Scientist: The target is a Roadblock/LAMTOR2 domain-containing protein from Chloroflexota.

Target sequence: MNTLETLIQEIRNELGADFISTDIVGMDGLSIAGGSANPDFDAAKASARFAMVMNLAAKSSDKMNMGAVDHNLVTTDQAYVITRFLGDNSYYWGLAITRNAVLGLAYILMDDYAERIWEAIPR

Starting minibinder sequence: GPDIAYAAYLILRAVNEASANVSRRGRERGLSSEEILERMFVLSLKGTRYLDEMDTDPDPLRVGRDAVAELNRLANDDDAFDALLAEARAELAS

A model of the two together, with the target as the first chain:
Amino acid sequence: MNTLETLIQEIRNELGADFISTDIVGMDGLSIAGGSANPDFDAAKASARFAMVMNLAAKSSDKMNMGAVDHNLVTTDQAYVITRFLGDNSYYWGLAITRNAVLGLAYILMDDYAERIWEAIPR
Amino acid sequence: GPDIAYAAYLILRAVNEASANVSRRGRERGLSSEEILERMFVLSLKGTRYLDEMDTDPDPLRVGRDAVAELNRLANDDDAFDALLAEARAELAS
Repeated sequence: MNTLETLIQEIRNELGADFISTDIVGMDGLSIAGGSANPDFDAAKASARFAMVMNLAAKSSDKMNMGAVDHNLVTTDQAYVITRFLGDNSYYWGLAITRNAVLGLAYILMDDYAERIWEAIPR
Repeated sequence: GPDIAYAAYLILRAVNEASANVSRRGRERGLSSEEILERMFVLSLKGTRYLDEMDTDPDPLRVGRDAVAELNRLANDDDAFDALLAEARAELAS
């Protein structure tokens, strides 16, 4: 199991029943690693769609001179979906968790893993 | 410059307002969460295209005003939005 797969498994274990899905996604919308609690989850579609959200945020912030975008939060009836830029913002990390999750703990977990995930991306 | 920054603000605000309207109207129509999210993602793409247009257009304020007008029209016209969505789906399938 490669380093990204190991880190993803650790994240799934930490979140337990609150975990829904995660993907490490290039800004072209292509996922390079991930996993889901639901085998029918369409990771490719979700990854491409959230790349559109992250692109809008990054481009609008740049044109507005607001600086680098850190993350985005989408809240649905079913989930919190956090998308967070990694390293030089060439990739983003998507994490979906249940509405029962404590959102602050999810942010702490992502802060703890972000650099290791970025360093493990083959490039 | 300051005109580009203001136009980008107008576009982002219009996307956010259109997304809120589309979400509310979609729920009133009985659309699924997936169908509503698809519409929000299409609005994000359209906003990005207006931002890109400013890279080659000498009048960013006009681009911003055009984006506001078009996004408001789409947010308030289900038939117009459904046509946009059908076009976007066709482009992705090709």

Colleague: All structures and binding effects here are model predictions, so experiments could show something different.

Scientist: The first round makes A5→V, L45→I and D55→N in the binder. A5 rests against the target's M64, L45 grazes its M52, and D55 forms a salt bridge with its K63. Is this a predicted upgrade or downgrade?

Colleague: A downgrade, so the starting design remains the current lead. The variant has no reliable placement on the target. Asparagine lacks the charge to pair with K63, which may matter, though either other substitution could contribute.

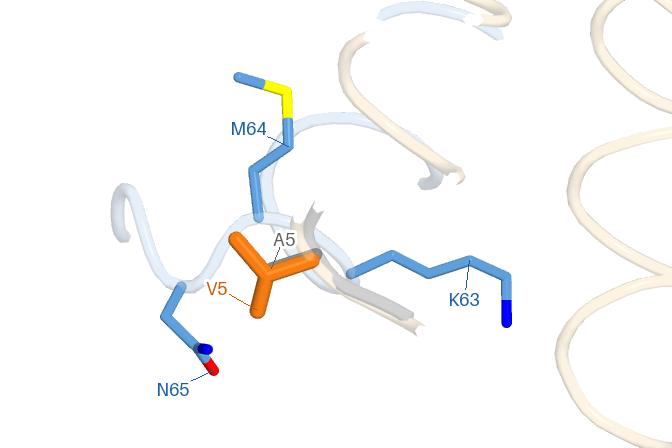
Binder A5→V, overlaid on the earlier pose near target K63, M64 and N65, with the old side chain gray, the new one orange and target residues blue. Throughout, dashed lines are the polar contacts of just the one model drawn; the text follows the consensus of the predictions, so the two can differ.

Scientist: Next come I4→V, E34→N and D52→L. I4 leans on the target's K63, while in helix 2, E34 pairs with target K45 and R49, and D52 with target K59. Could these cost the binder some grip?

Colleague: Yes, the predicted grip loosens, and they are dropped. The binding position becomes uncertain. Removing two acids that face positive side chains is a plausible cause.

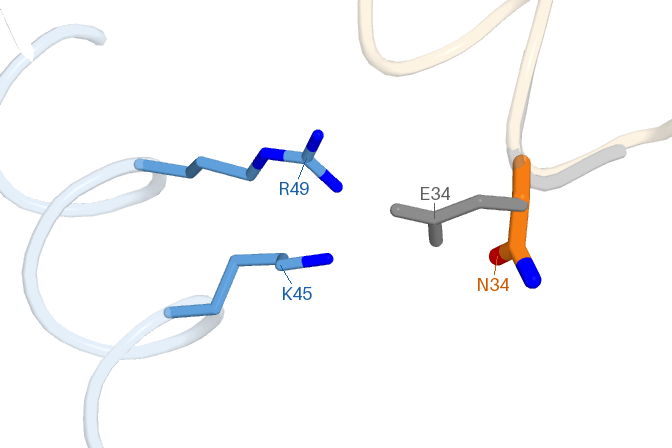
Binder E34→N, overlaid on the earlier pose beside target K45 and R49.

Scientist: Take E34→D with G47→Y. E34 has those salt bridges, and G47 only skims the target's L56. Does the pair weaken the interaction?

Colleague: Yes, the modelled interaction weakens, with no dependable docking, so neither stays. Aspartate keeps the charge but may fall short of the target's K45 and R49, and tyrosine may be too bulky where glycine sat.

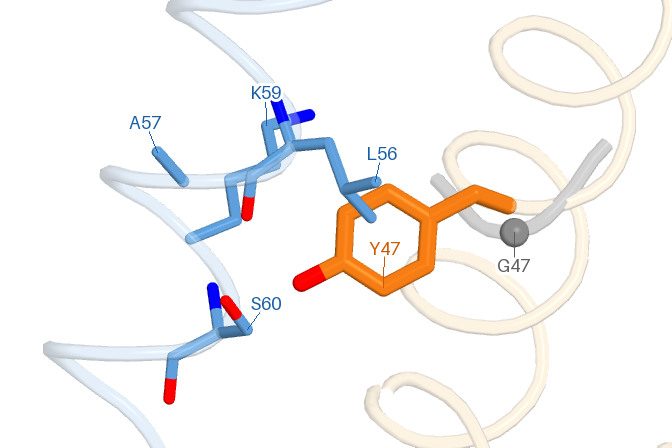
Binder G47→Y, overlaid on the earlier pose near target L56, A57, K59 and S60.

Scientist: Y6→R is in helix 1 and L74→A in helix 3, and neither original residue keeps contact with the target. Do they hurt or help?

Colleague: They help predicted binding, and both enter the current lead. The new residues also stay clear of the target, and binder E38 stops packing against target R49. The contacts don't explain the gain.

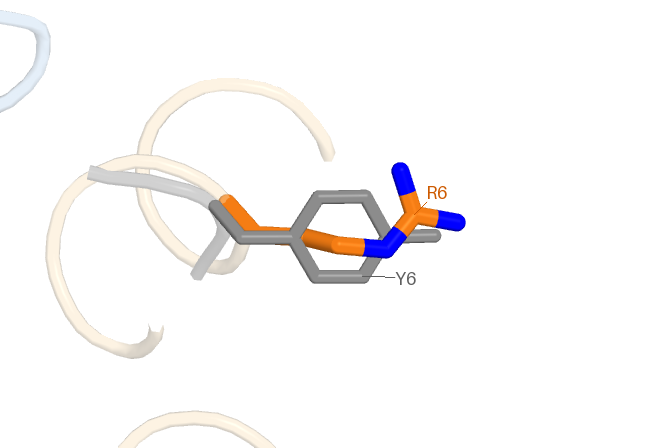
Binder Y6→R, with no target residue near enough to draw.

Scientist: Now Y9→F and L51→K. Y9 lies against the target's M64, and L51 against its K59, S60 and K63. Is this an upgrade over the current lead?

Colleague: No, it's a large predicted downgrade, and is discarded. The model cannot settle on a bound arrangement. Phenylalanine only removes a hydroxyl, whereas K51 would put positive charge beside the target's lysines, making it the likelier culprit.

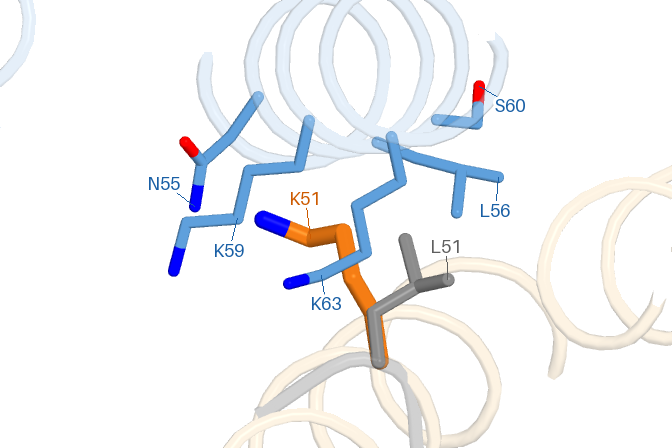
Binder L51→K, overlaid on the earlier pose near target L56, K59, S60 and K63.

Scientist: Consider I4→E, L12→M and T48→I. I4 meets the target's K63, L12 sits at its L56, and T48 touches its K59. Should I expect binding to stay intact or change?

Colleague: Expect a change for the worse, so the current lead stands. The substitutions look chemically reasonable, but without a trustworthy bound structure there are no contacts to explain the loss.

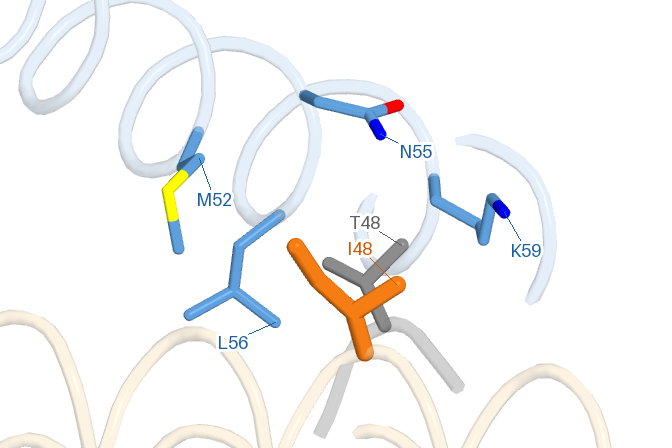
Binder T48→I near target M52, N55, L56 and K59.

Scientist: I4→E returns, this time with M40→K and S44→I. I4 is still against the target's K63, M40 makes no lasting contact, and S44 brushes target M52, V53 and L56. Upgrade or downgrade?

Colleague: A predicted upgrade, and all three are kept. E4 forms a salt bridge with the target's K63, I44 nestles against its M52 and L56, and K40 stays off the interface. Binder F41 also gains target M52, although Y9, L37 and E38 lose contacts and the binder's R49 nears the like-charged target K59. Better coverage of the hydrophobic patch and the new charge pair probably outweigh those costs, but the credit is shared.

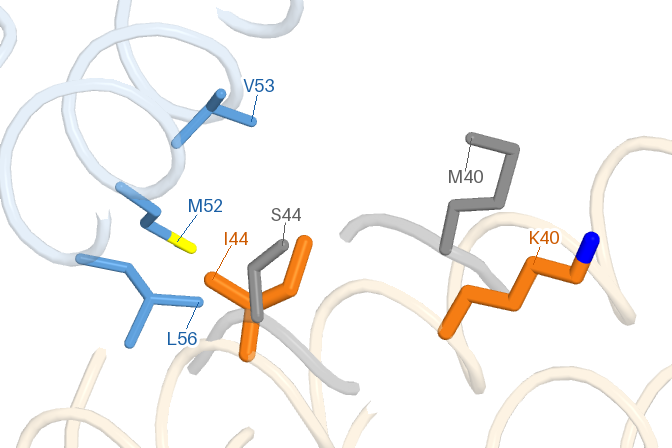
Binder S44→I and M40→K, with target M52, V53 and L56.

Scientist: What about T48→W and L51→E? T48 contacts the target's K59, and L51 its K59 and S60. Could the grip suffer?

Colleague: Yes, the computed grip loosens sharply, and both are rejected. No convincing complex emerges. Tryptophan may crowd the target's helix, and glutamate, although attractive to lysine, gives up leucine's nonpolar packing.

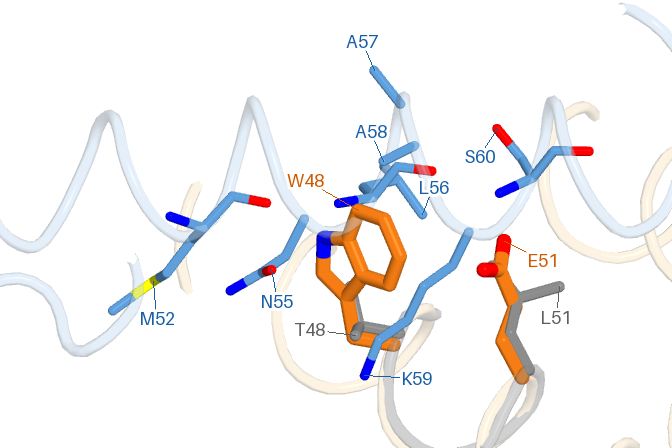
Binder L51→E and T48→W, overlaid on the earlier pose near target M52, L56, K59 and S60.

Scientist: Then D52→V and L92→A. The binder's D52 pairs with target K59, and L92, in helix 4, presses against target M52. Is the interaction weakened?

Colleague: Yes, greatly in the prediction, so neither is adopted. The binder's placement is unresolved. Valine cannot make the salt bridge and alanine offers the methionine less cover, so either loss could be responsible.

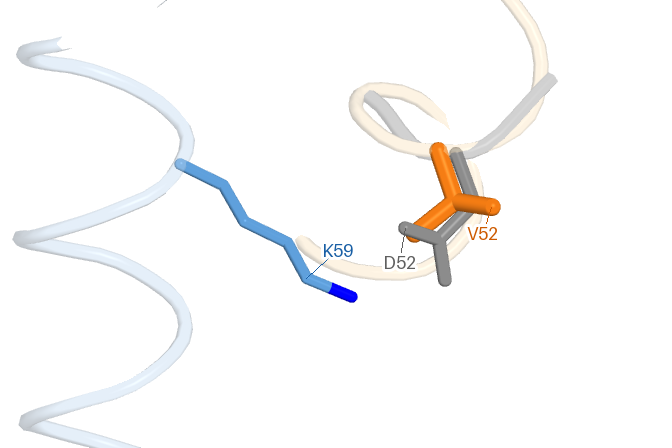
Binder D52→V, overlaid on the earlier pose beside target K59.

Scientist: L51→A comes with M54→L. L51 lies along the target's K59 and S60, and M54 along its K63. Say whether they hurt or help.

Colleague: They hurt predicted binding badly and are left out. Again the docking is uncertain. Lysine has a long hydrocarbon stem beneath its charge, and short alanine or branched leucine may fit those stems less well than the original residues.

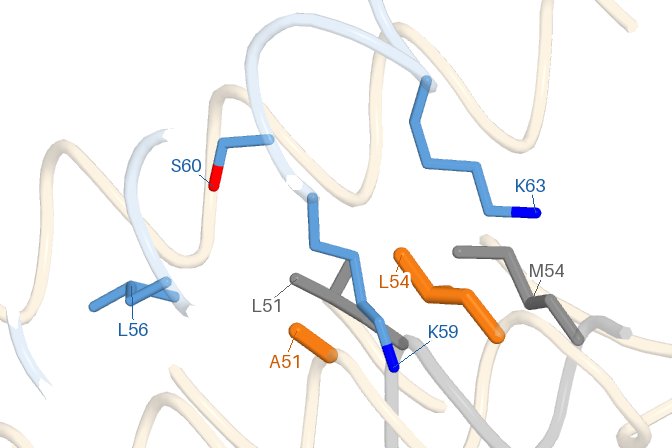
Binder L51→A and M54→L near target L56, K59, S60 and K63.

Scientist: Next are E34→L and I44→E. E34 bridges to the target's K45 and R49, and I44 covers its M52 and L56. Do they improve on the current lead?

Colleague: No, they're a steep predicted downgrade, with no well-defined complex, and are set aside. The chemistry looks mismatched at both sites: a nonpolar group faces positive charges, and an acid faces a hydrophobic patch.

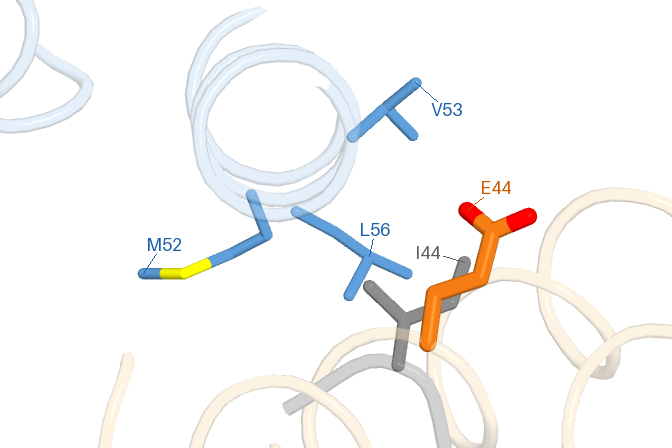
Binder I44→E near target M52, V53 and L56.

Scientist: Now E34→D is paired with T48→R. E34 reaches the target's K45 and R49, and T48 adjoins its K59. Would binding stay intact?

Colleague: It is predicted to change much for the worse, so the current lead holds. The binder finds no reliable position. R48 could repel the target's K59, but the shortened acid appears in an earlier losing round too, so arginine can't take all the blame.

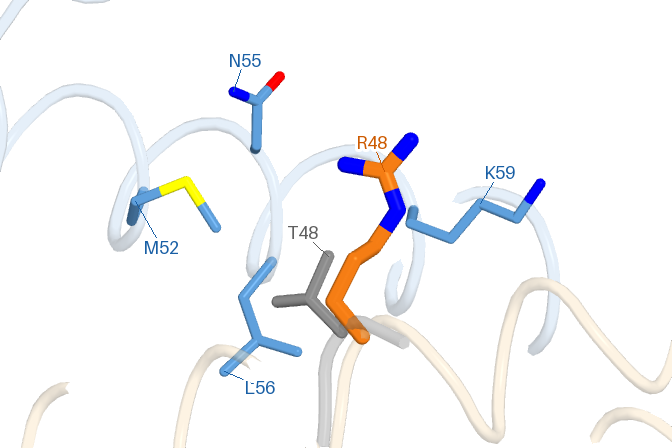
Binder T48→R near target M52, N55, L56 and K59.

Scientist: Take L37→F and F41→Y. L37 just grazes the target's R49, while F41 spans its R49, M52 and V53. Upgrade or downgrade?

Colleague: A large predicted downgrade, and neither carries forward. F37 still only grazes the target's R49, while Y41 retains R49 and M52 but loses V53. The added hydroxyl may sit poorly on this nonpolar surface, though the bulkier F37 could also interfere.

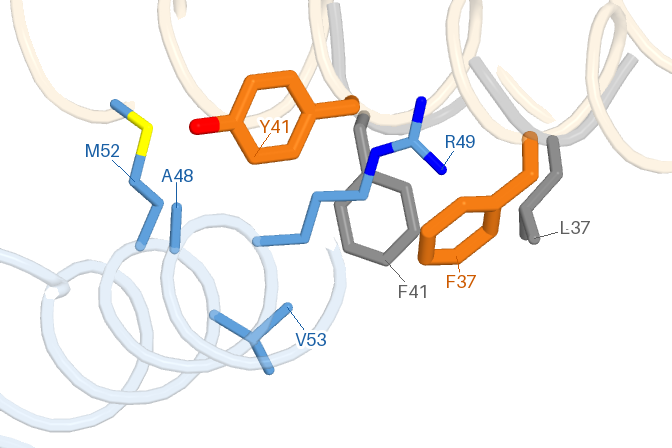
Binder F41→Y and L37→F near target A48, R49, M52 and V53.

Scientist: How about I44→R and L51→I? I44 sits on the target's M52 and L56, and L51 on its K59 and S60. Could they cost some grip?

Colleague: Yes, the modelled grip loosens considerably, so both go. R44 contacts the target's V53 and L56 but abandons M52, and I51 adds target K63 to leucine's partners. Broader contact need not mean better binding. Placing a charge on the hydrophobic patch is the likelier problem, as with glutamate at 44.

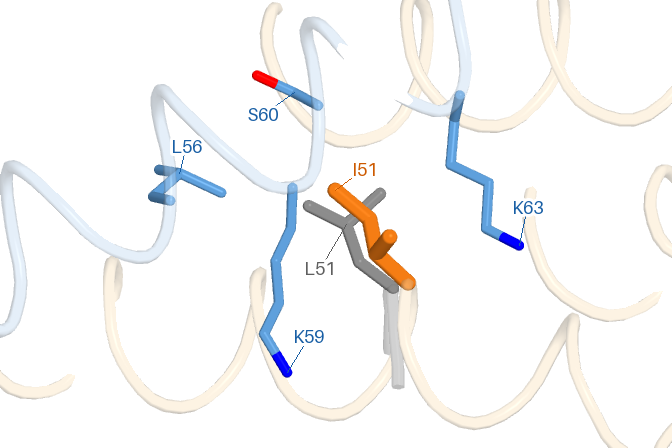
Binder L51→I near target L56, K59, S60 and K63.

Scientist: Then A5→Y and D52→E. A5 now lightly touches the target's K63, M64 and N65, and D52 pairs with its K59. Does this weaken the interaction?

Colleague: Yes, the predicted interaction weakens, and the current lead is unchanged. Y5 settles against the target's M64, but E52 loses the salt bridge to K59, which pairs with binder D55 instead. Binder T48 also loses target K59, and L51 loses target S60. The longer acid may disturb this local fit despite keeping its charge.

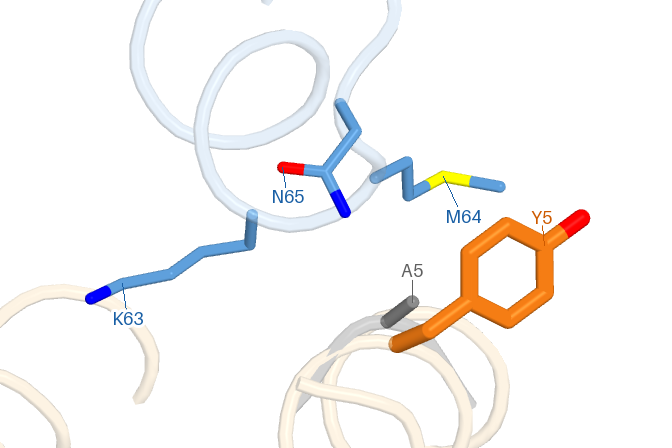
Binder A5→Y near target K63, M64 and N65.

Scientist: L12→M and T48→I come up again, on the current lead. L12 touches the target's L56, and T48 its K59. Do they hurt or help?

Colleague: They help in the prediction, and both are kept. M12 reaches the target's L56 and S60, while I48 spreads across its M52, N55, L56 and K59. The binder's R49 also no longer sits close to target K59. Fuller hydrophobic packing is a likely reason. The earlier losing variant with this pair lacked only K40 and I44, so its value seems to depend on context, perhaps on having I44 one helical turn from I48.

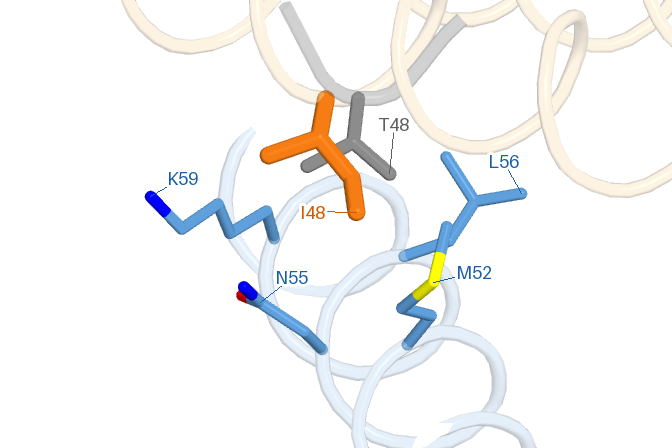
Binder T48→I beside target M52, N55, L56 and K59.

Scientist: Consider F41→R and M54→S. F41 covers the target's R49, M52 and V53, and M54 lies against its K63. Is that an upgrade over the current lead?

Colleague: No, it's a major predicted downgrade, and is not retained. The bound arrangement becomes unclear. Arginine would replace an aromatic ring with positive charge beside the target's R49, and serine is probably too short to cover the stem of K63.

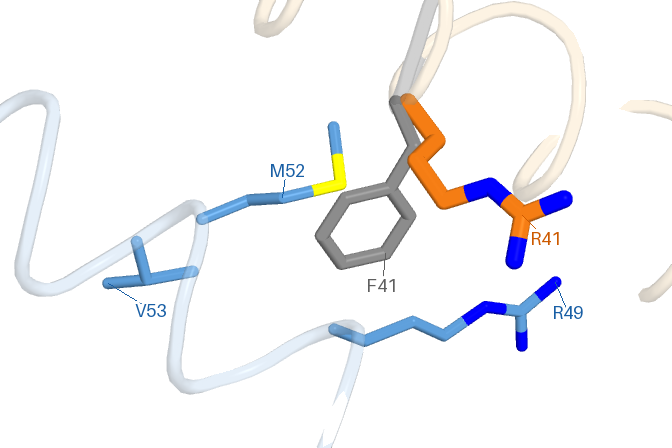
Binder F41→R, overlaid on the earlier pose near target R49, M52 and V53.

Scientist: Now L45→G, G47→A and E70→D. L45 skims the target's M52, G47 skims its L56, and E70, in helix 3, has no persistent contact. Should I expect binding to stay intact or change?

Colleague: Expect a change for the better, and all three join the current lead. G45 and A47 still make only glancing contact, D70 stays away, and I48 loses the target's N55 and K59. Alanine may steady the helix without tyrosine's bulk, but the contacts offer no clear explanation.

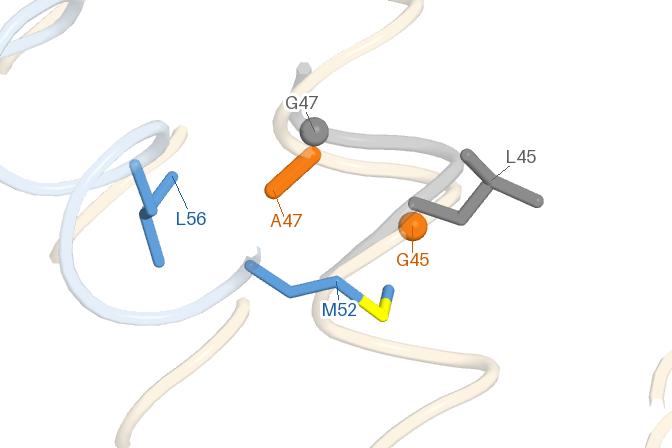
Binder L45→G and G47→A near target M52 and L56.

Scientist: Which design comes out best overall?

Colleague: That last one, with a confidently modelled interface and far better predicted binding than the start. It carries I4→E, Y6→R, L12→M, M40→K, S44→I, L45→G, G47→A, T48→I, E70→D and L74→A.

Final sequence: GPDEARAAYLIMRAVNEASANVSRRGRERGLSSEEILERKFVLIGKAIRYLDEMDTDPDPLRVGRDAVADLNRAANDDDAFDALLAEARAELAS

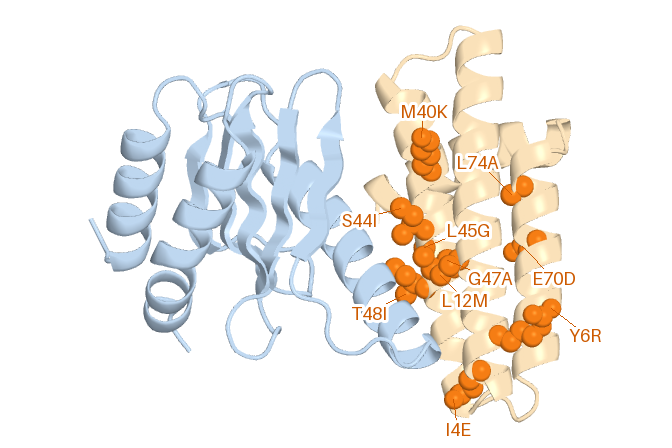
The final complex, with the target pale blue, the binder pale orange and side chains that differ from the start as orange spheres.

Scientist: So what does this target want from a binder?

Colleague: The predictions favor a nonpolar center flanked by acids, presented by helices 1 and 2. Binder M12, F41, I44 and I48 cover the target's patch of M52, V53 and L56. Binder L51 and M54 lie along the target's K59 and K63 respectively, with A8 and Y9 against its M64. Around them, binder E34 pairs with target K45 and R49, D52 with K59, and E4 and D55 with K63.

They also favor specific shapes: glutamate at binder position 34, aspartate at 52, phenylalanine at 41 and leucine at 51, since every variant replacing one of these fares worse. They argue against charges at binder 41, 44, 48 or 51, large aromatics at 47 or 48, and stripping away the flanking acids. Because every round combines substitutions, these preferences are inferences, and a substitution that loses in one setting may help in another.